The site on this DUF222 domain-containing protein posed a mixed chemical problem. Along a largely helical stretch, leucines and a tryptophan alternated with alanine and glycines, which offer little side chain to grip, and with positively charged arginines and lysines. A binder had to cover an uneven nonpolar surface while accommodating the charges around it.

Target sequence: MLLAIYLNDHLAGATVGRELSRRAAATNRDTTYGSFLDDLARDVQEDRESLLAIMRALDVRVDRLKVAGGWGAEKLGRLKLNGRLRGYSPLSRVVELEALALGVRGKLAMWRSLEMLEPQRPQLADARLSDLAARAERQLTGLEEQRLRAVAEAFG

The starting design was a helical minibinder of 74 residues: KTIKEIAKEAQKEFEKEAKKSGLSDDQKSEATAIFAGLLNLAADAAEEDPDIDEDDFRSFADKQYRLYVNFILN

Here is the predicted structure of the unmutated complex.
């Protein structure tokens, strides 16, 4: 089923996003970015749970190997960035905020895809997809604000 | 071979490739630990899921090995 592949690919991405947002929040706790990243990490966790609930409602099995791959991909990317920059730097923050924004944009696309399918799939009725999409839009707005602040600090 | 044996063999092969890389000793150690963590997590998942057989896991491990070698070591 093509929908199962699509949702499992997004679940793998959501797993990357969960790990990245948790680490970004921890690393930036004592900065002006800390409050936003704490809220984002909580939201990303909740949105991943919403995806899992949708997959259960649609009787879509979780691909546990693909999820493990998502976890590993996040760790690999962090290793490459930190090794190149010899630790966490103002550039690290810019790159992480950009990666988070790309991930949230992909999540928004998934919510909108599911909204298109909702008329023919009553299992989606309780998902509140328009709320999830609006939430992703707010996350993108906040991420852009933080990203531009980080750009000014890193390159300014 | 068992799923755990496949995971161990892939980890040993990755260690060999990491030695050929230009990475520092710390980077080699960390890259090896990340790959081991990934395969051990996946092996645990595969052993708990009757729909994942040995060939499924081998395919996954081979794909991850190629991705990690290409991403870190090239």

Every effect on binding described here came from a computed assessment of a modelled structure, with neither structures nor outcomes measured experimentally.

At the start, binder helix 2 laid Glu30, Ile34 and Ala45 against target Leu79, Lys75 and Arg64, respectively, and both Leu38 and Leu41 against target Ala68. Binder Glu48 formed a salt bridge with target Arg64. In the following binder loop, Asp49 and Asp51 paired with target Arg61, and Ile52 met target Leu65. Binder helix 3 contributed the aromatic residues Phe60, Tyr68 and Phe71. All mutations were in the binder, and each step started from the current lead, the best design up to that point.

Step 1, Leu38Tyr, gave a variant predicted to bind more weakly than the starting design. The leucine had rested on target Ala68, whereas the tyrosine variant could not be placed reliably on the target. A large ring may have fitted poorly so near the target helix, although no new contacts were available to confirm this. Leucine was retained.

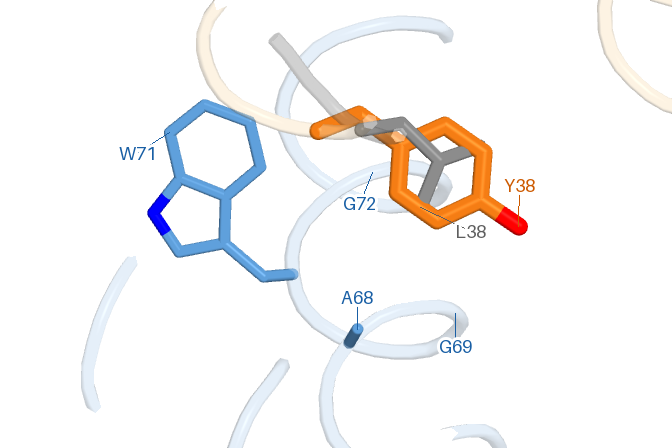
Leu38Tyr, with the old side chain in gray, the new one in orange, and target Ala68, Gly69, Trp71 and Gly72 in blue. The close-ups each come from a single predicted structure, whose polar contacts are dashed; a bond that most other predictions lack is treated as absent in the text.

In step 2, Asp56Ser left predicted binding essentially unchanged and was not kept. Both side chains only grazed target Leu65 from binder helix 3, suggesting that this carboxylate contributed little to the interface.

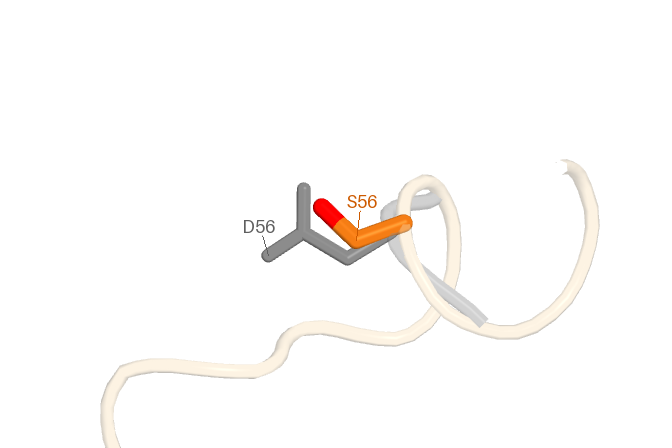
Asp56Ser, with no target residue near enough to be drawn.

Step 3 combined Gln27Tyr + Gly37Phe + Ala42Tyr, and the variant was predicted to bind more weakly. All three original residues had made marginal contacts: position 27 with target Leu79 and Gly83, position 37 with target Trp71, and position 42 with target Leu65 and Ala68. No dependable bound arrangement emerged afterward. Three added rings may have crowded helix 2, but their effects could not be separated, and all were dropped.

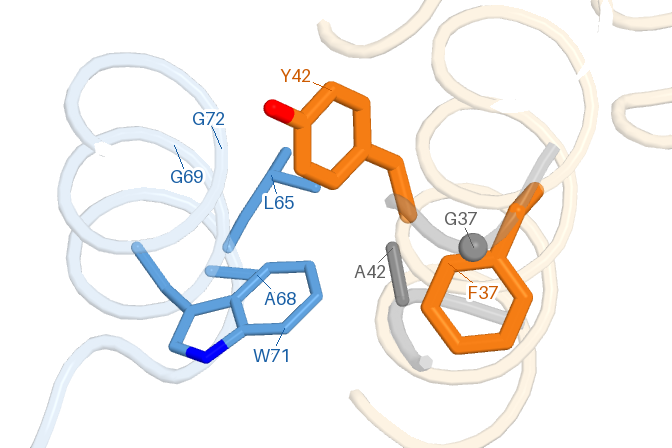
Ala42Tyr and Gly37Phe beside target Leu65, Ala68, Gly69, Trp71 and Gly72.

With Leu38Met + Ala45Lys + Phe60Ser + Ile72Ser in step 4, the binder was predicted to bind more weakly, so the starting design remained the current lead. The variant's position on the target was uncertain. Plausible costs included losing the ring that had covered target Leu65 and Gly69, and placing a lysine where alanine had met the like-charged target Arg64. The leucine on target Ala68 was also replaced, while binder Ile72 had held no stable contact.

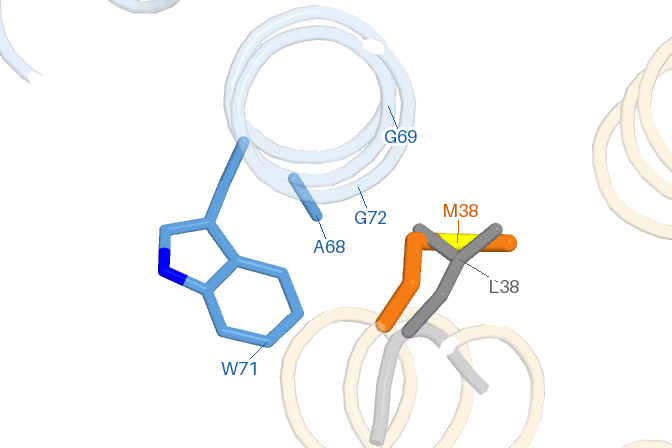
Leu38Met near target Ala68, Gly69, Trp71 and Gly72.

Step 5 introduced Tyr68Trp, and this design was predicted to bind more tightly, becoming the current lead. The tyrosine had touched target Leu76 and hydrogen-bonded to the backbone of target Gly72. Tryptophan gave up that bond but spread across target Gly72, Leu76 and Leu79. Binder Ile34 and Leu38 also gained contact with target Trp71, and binder Leu38 with target Gly72. The broad indole probably suited the open surface left by glycine beside the leucines, with better packing outweighing the lost bond.

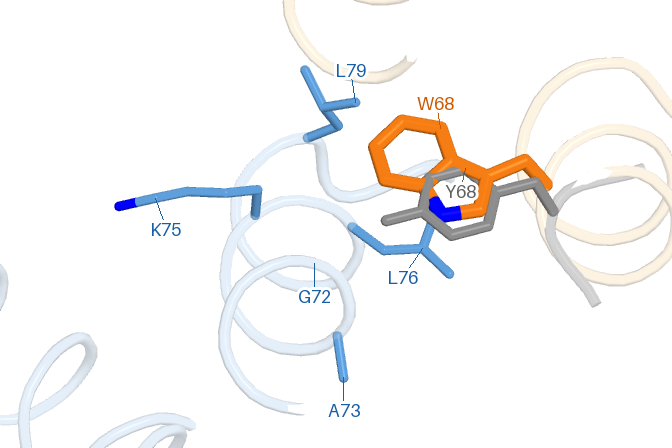
Tyr68Trp with target Gly72, Ala73, Lys75, Leu76 and Leu79.

In step 6, Gly37Ala + Asp44Lys + Asp51His + Asp56Lys yielded a design predicted to bind much more tightly, and all four mutations were carried forward. Binder His51 replaced a salt bridge to target Arg61 with a hydrogen bond and packing, and binder Asp49 lost its bridge to the same arginine. Binder positions 37 and 56 still only brushed target Trp71 and Leu65, respectively, and position 44 had no lasting contact. These contacts did not explain so large a gain. Alanine may have steadied helix 2, or the substitutions may have eased repulsion within an acidic stretch of the binder, but no mutation was isolated.

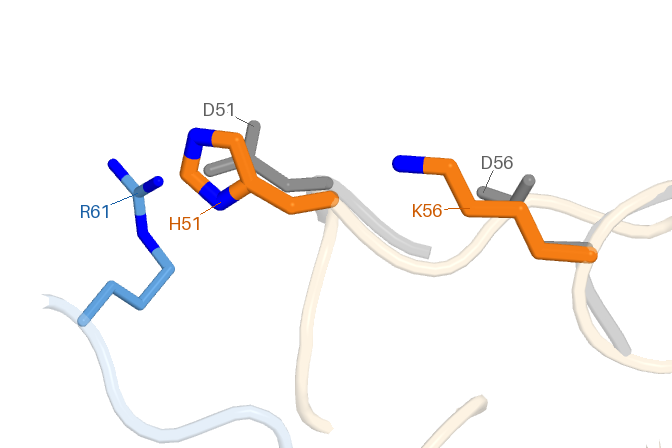
Asp51His and Asp56Lys, shown with target Arg61.

Step 7 tested Glu30Tyr + Ile34Val + Leu38Arg + Ala45Phe; the variant was predicted to bind far more weakly and was discarded. In the current lead, binder Glu30 paired with target Arg78, Ile34 lay against target Trp71, Lys75 and Leu79, and Leu38 covered target Ala68, Trp71 and Gly72. The variant had no trustworthy placement. Removing the acid, putting a charge into a nonpolar contact and adding bulk against target Arg64 could each have contributed.

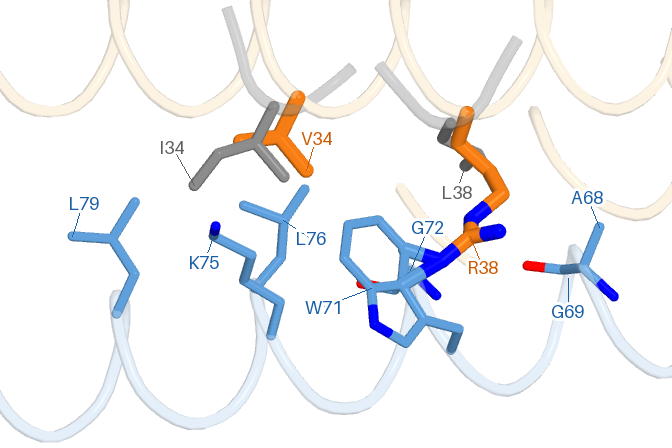
Leu38Arg and Ile34Val among target Ala68, Gly69, Trp71, Gly72, Lys75, Leu76 and Leu79.

Glu30Asp, made alone in step 8, produced a binder predicted to bind more weakly. Glutamate had both bridged to target Arg78 and packed against target Leu79, whereas aspartate lost the bridge and scarcely reached the leucine. Since the charge was unchanged, shorter reach was the likely cause in this background. The current lead kept glutamate.

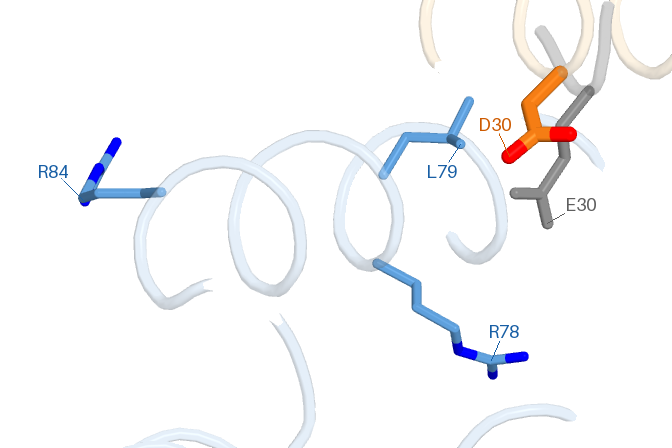
Glu30Asp beside target Arg78, Leu79 and Arg84.

After Ala31Val in step 9, the design was predicted to bind more weakly, and alanine stayed. Valine turned a glancing contact with target Leu79 into full packing, while binder Ala37 gained contact with target Trp71 and binder Phe71 with target Leu79. However, binder Trp68 lost that leucine, and binder Phe71 lost its backbone hydrogen bond to target Lys80. The branched side chain appeared to gain its contact at the expense of more useful ones.

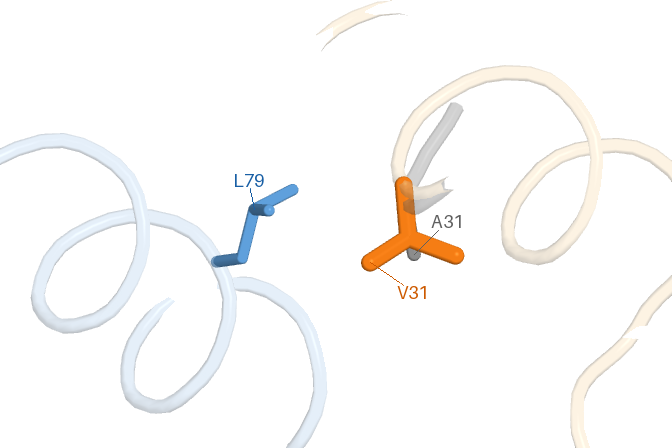
Ala31Val next to target Leu79.

Step 10, Glu30Pro + Leu38Phe + Glu48Leu, gave a variant predicted to bind much more weakly, which was set aside. The salt bridges to target Arg78 and Arg64 both disappeared, and neither replacement residue held a stable contact. Binder Phe38 kept target Trp71 and Gly72 but exchanged Ala68 for Gly69. Binder Ile34 lost target Trp71, while binder Phe57 gained target Leu65. Losing both charge pairs was a likely cost, possibly compounded by proline disturbing helix 2.

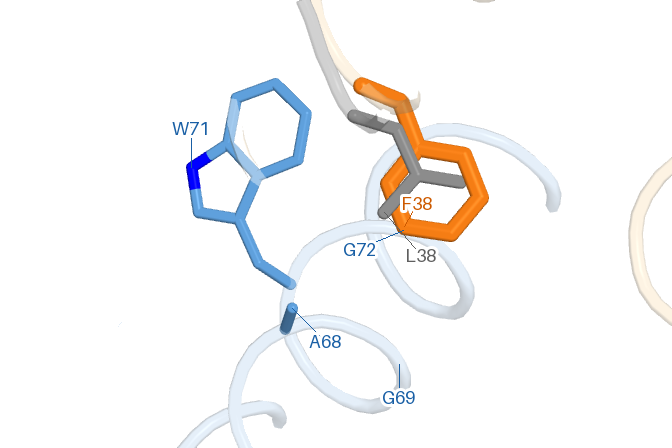
Leu38Phe with target Ala68, Gly69, Trp71 and Gly72.

In step 11, the Phe60Leu variant was predicted to bind far more weakly. Phenylalanine had spanned target Leu65 and Gly69, but leucine reached only the former, and binder Trp68 also lost contact with target Gly72. Hydrophobicity alone seemed insufficient here, probably because a flat ring could extend over the backbone exposed at a glycine. Phenylalanine was retained.

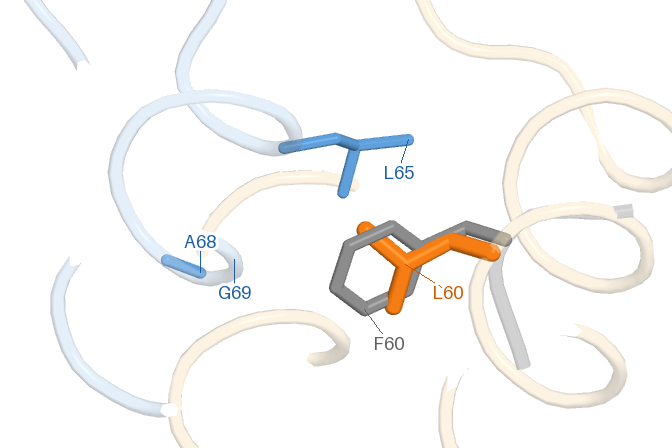
Phe60Leu near target Leu65, Ala68 and Gly69.

Step 12 made Leu41Lys, and the result was predicted to bind more tightly, replacing the current lead. The leucine by then lay against target Trp71, and lysine did the same, so the contacts did not explain the gain. Lysine can lay its methylene groups along an indole while its amine stays solvated or interacts with the ring, which may have helped.

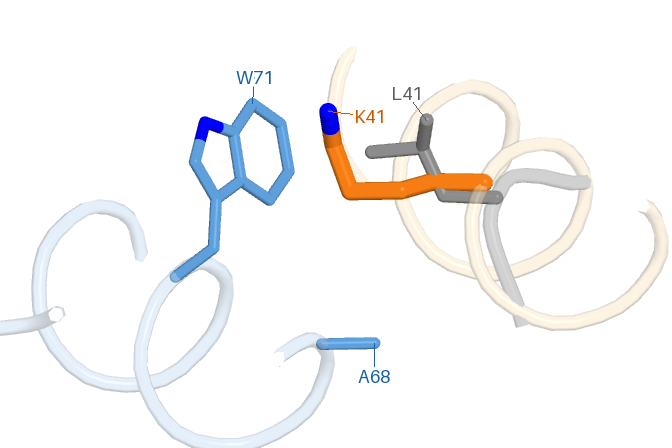
Leu41Lys beside target Ala68 and Trp71.

With Ile34Val + Leu38Met + Lys41His + Phe71Leu in step 13, the binder was predicted to bind much more weakly, and none was kept. Binder Val34 no longer reached target Leu79, Met38 lost target Ala68, and His41 left target Trp71 for a faint contact with that alanine. Binder Leu71 preserved the packing on target Leu76 and the backbone hydrogen bond to target Lys80, but binder Ile72 lost contact with that lysine. Several small packing losses probably added up.

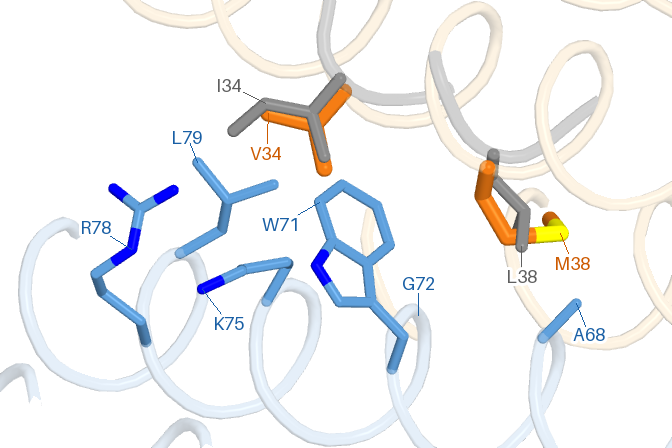
Ile34Val and Leu38Met with target Ala68, Trp71, Gly72, Lys75, Arg78 and Leu79.

Lys16Arg, in step 14, made no appreciable difference to predicted binding. Neither side chain engaged the target steadily from this position in binder helix 1, and the current lead stood.

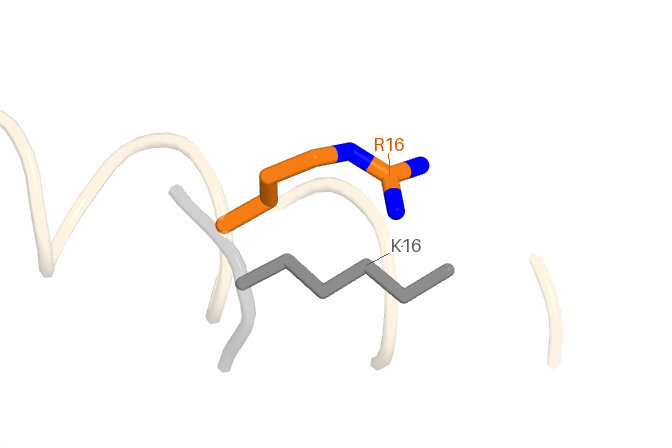
Lys16Arg, with no target residue within drawing distance.

Step 15 combined Gly22Lys + Glu30Asp + Ile34Thr, giving a design that was predicted to bind more tightly and became the current lead. Binder Thr34 gave up target Trp71, kept target Lys75 and Leu79, and added a hydrogen bond to target Arg78. Unlike in step 8, binder Asp30 maintained both the salt bridge to target Arg78 and the packing on target Leu79. Binder Phe60 gained target Ala68, while loop position 22 remained without a stable contact. The threonine hydroxyl may have held the arginine within reach of the shorter acid, although no variant tested threonine alone.

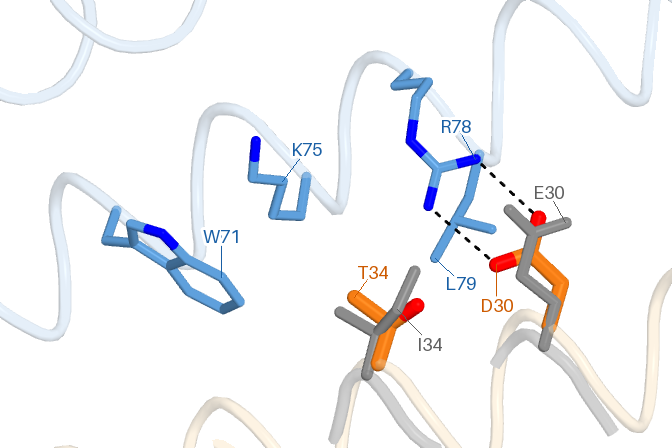
Ile34Thr and Glu30Asp beside target Trp71, Lys75, Arg78 and Leu79.

In step 16, the Lys1Met variant was predicted to bind about as tightly as the current lead and was not adopted. The binder's first residue had no persistent target contact in either form. Binder Phe57 gained target Leu65 and binder Phe60 lost target Ala68, with no evident net effect.

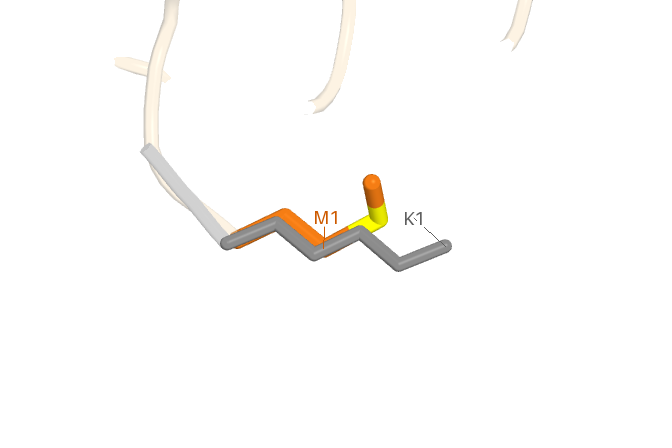
Lys1Met, with no target residue close enough to appear.

The best design overall came from step 15 and was predicted to bind much more tightly than the starting design, with a confidently modelled interface. It carried Gly22Lys + Glu30Asp + Ile34Thr + Gly37Ala + Leu41Lys + Asp44Lys + Asp51His + Asp56Lys + Tyr68Trp.

Its sequence was: KTIKEIAKEAQKEFEKEAKKSKLSDDQKSDATATFAALLNKAAKAAEEDPHIDEDKFRSFADKQYRLWVNFILN

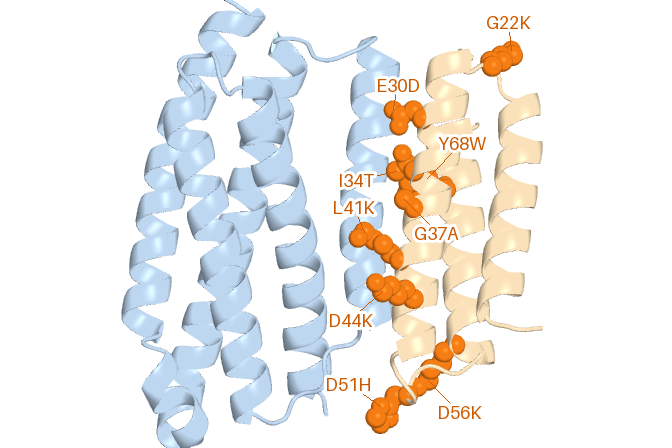
The whole final complex, with the target in pale blue, the binder in pale orange and the side chains that differ from the start as orange spheres.

Taken together, the predictions favored broad aromatic side chains on binder helix 3: phenylalanine at 60 over target Leu65, Ala68 and Gly69, and tryptophan at 68 over target Gly72, Leu76 and Leu79. Binder Leu67, Phe71 and Ile72 extended this surface around target Leu76. On helix 2, they favored leucine at 38 and lysine at 41, which joined binder Ala37 against target Trp71. Each contacted arginine had a polar partner: binder Glu48 for target Arg64, binder His51 for target Arg61, and an acid at binder position 30 for target Arg78. That acid was glutamate alongside binder Ile34, or aspartate in the preferred combination containing Thr34.

The predictions disfavored leucine at binder position 60, valine at 31, tyrosine at 38 and shortening the acid at 30 on its own. With less certainty about the individual causes, they also disfavored combinations that otherwise replaced binder Leu38, put rings at the small binder positions 37, 42 or 45, or removed the acids facing target Arg64 and Arg78.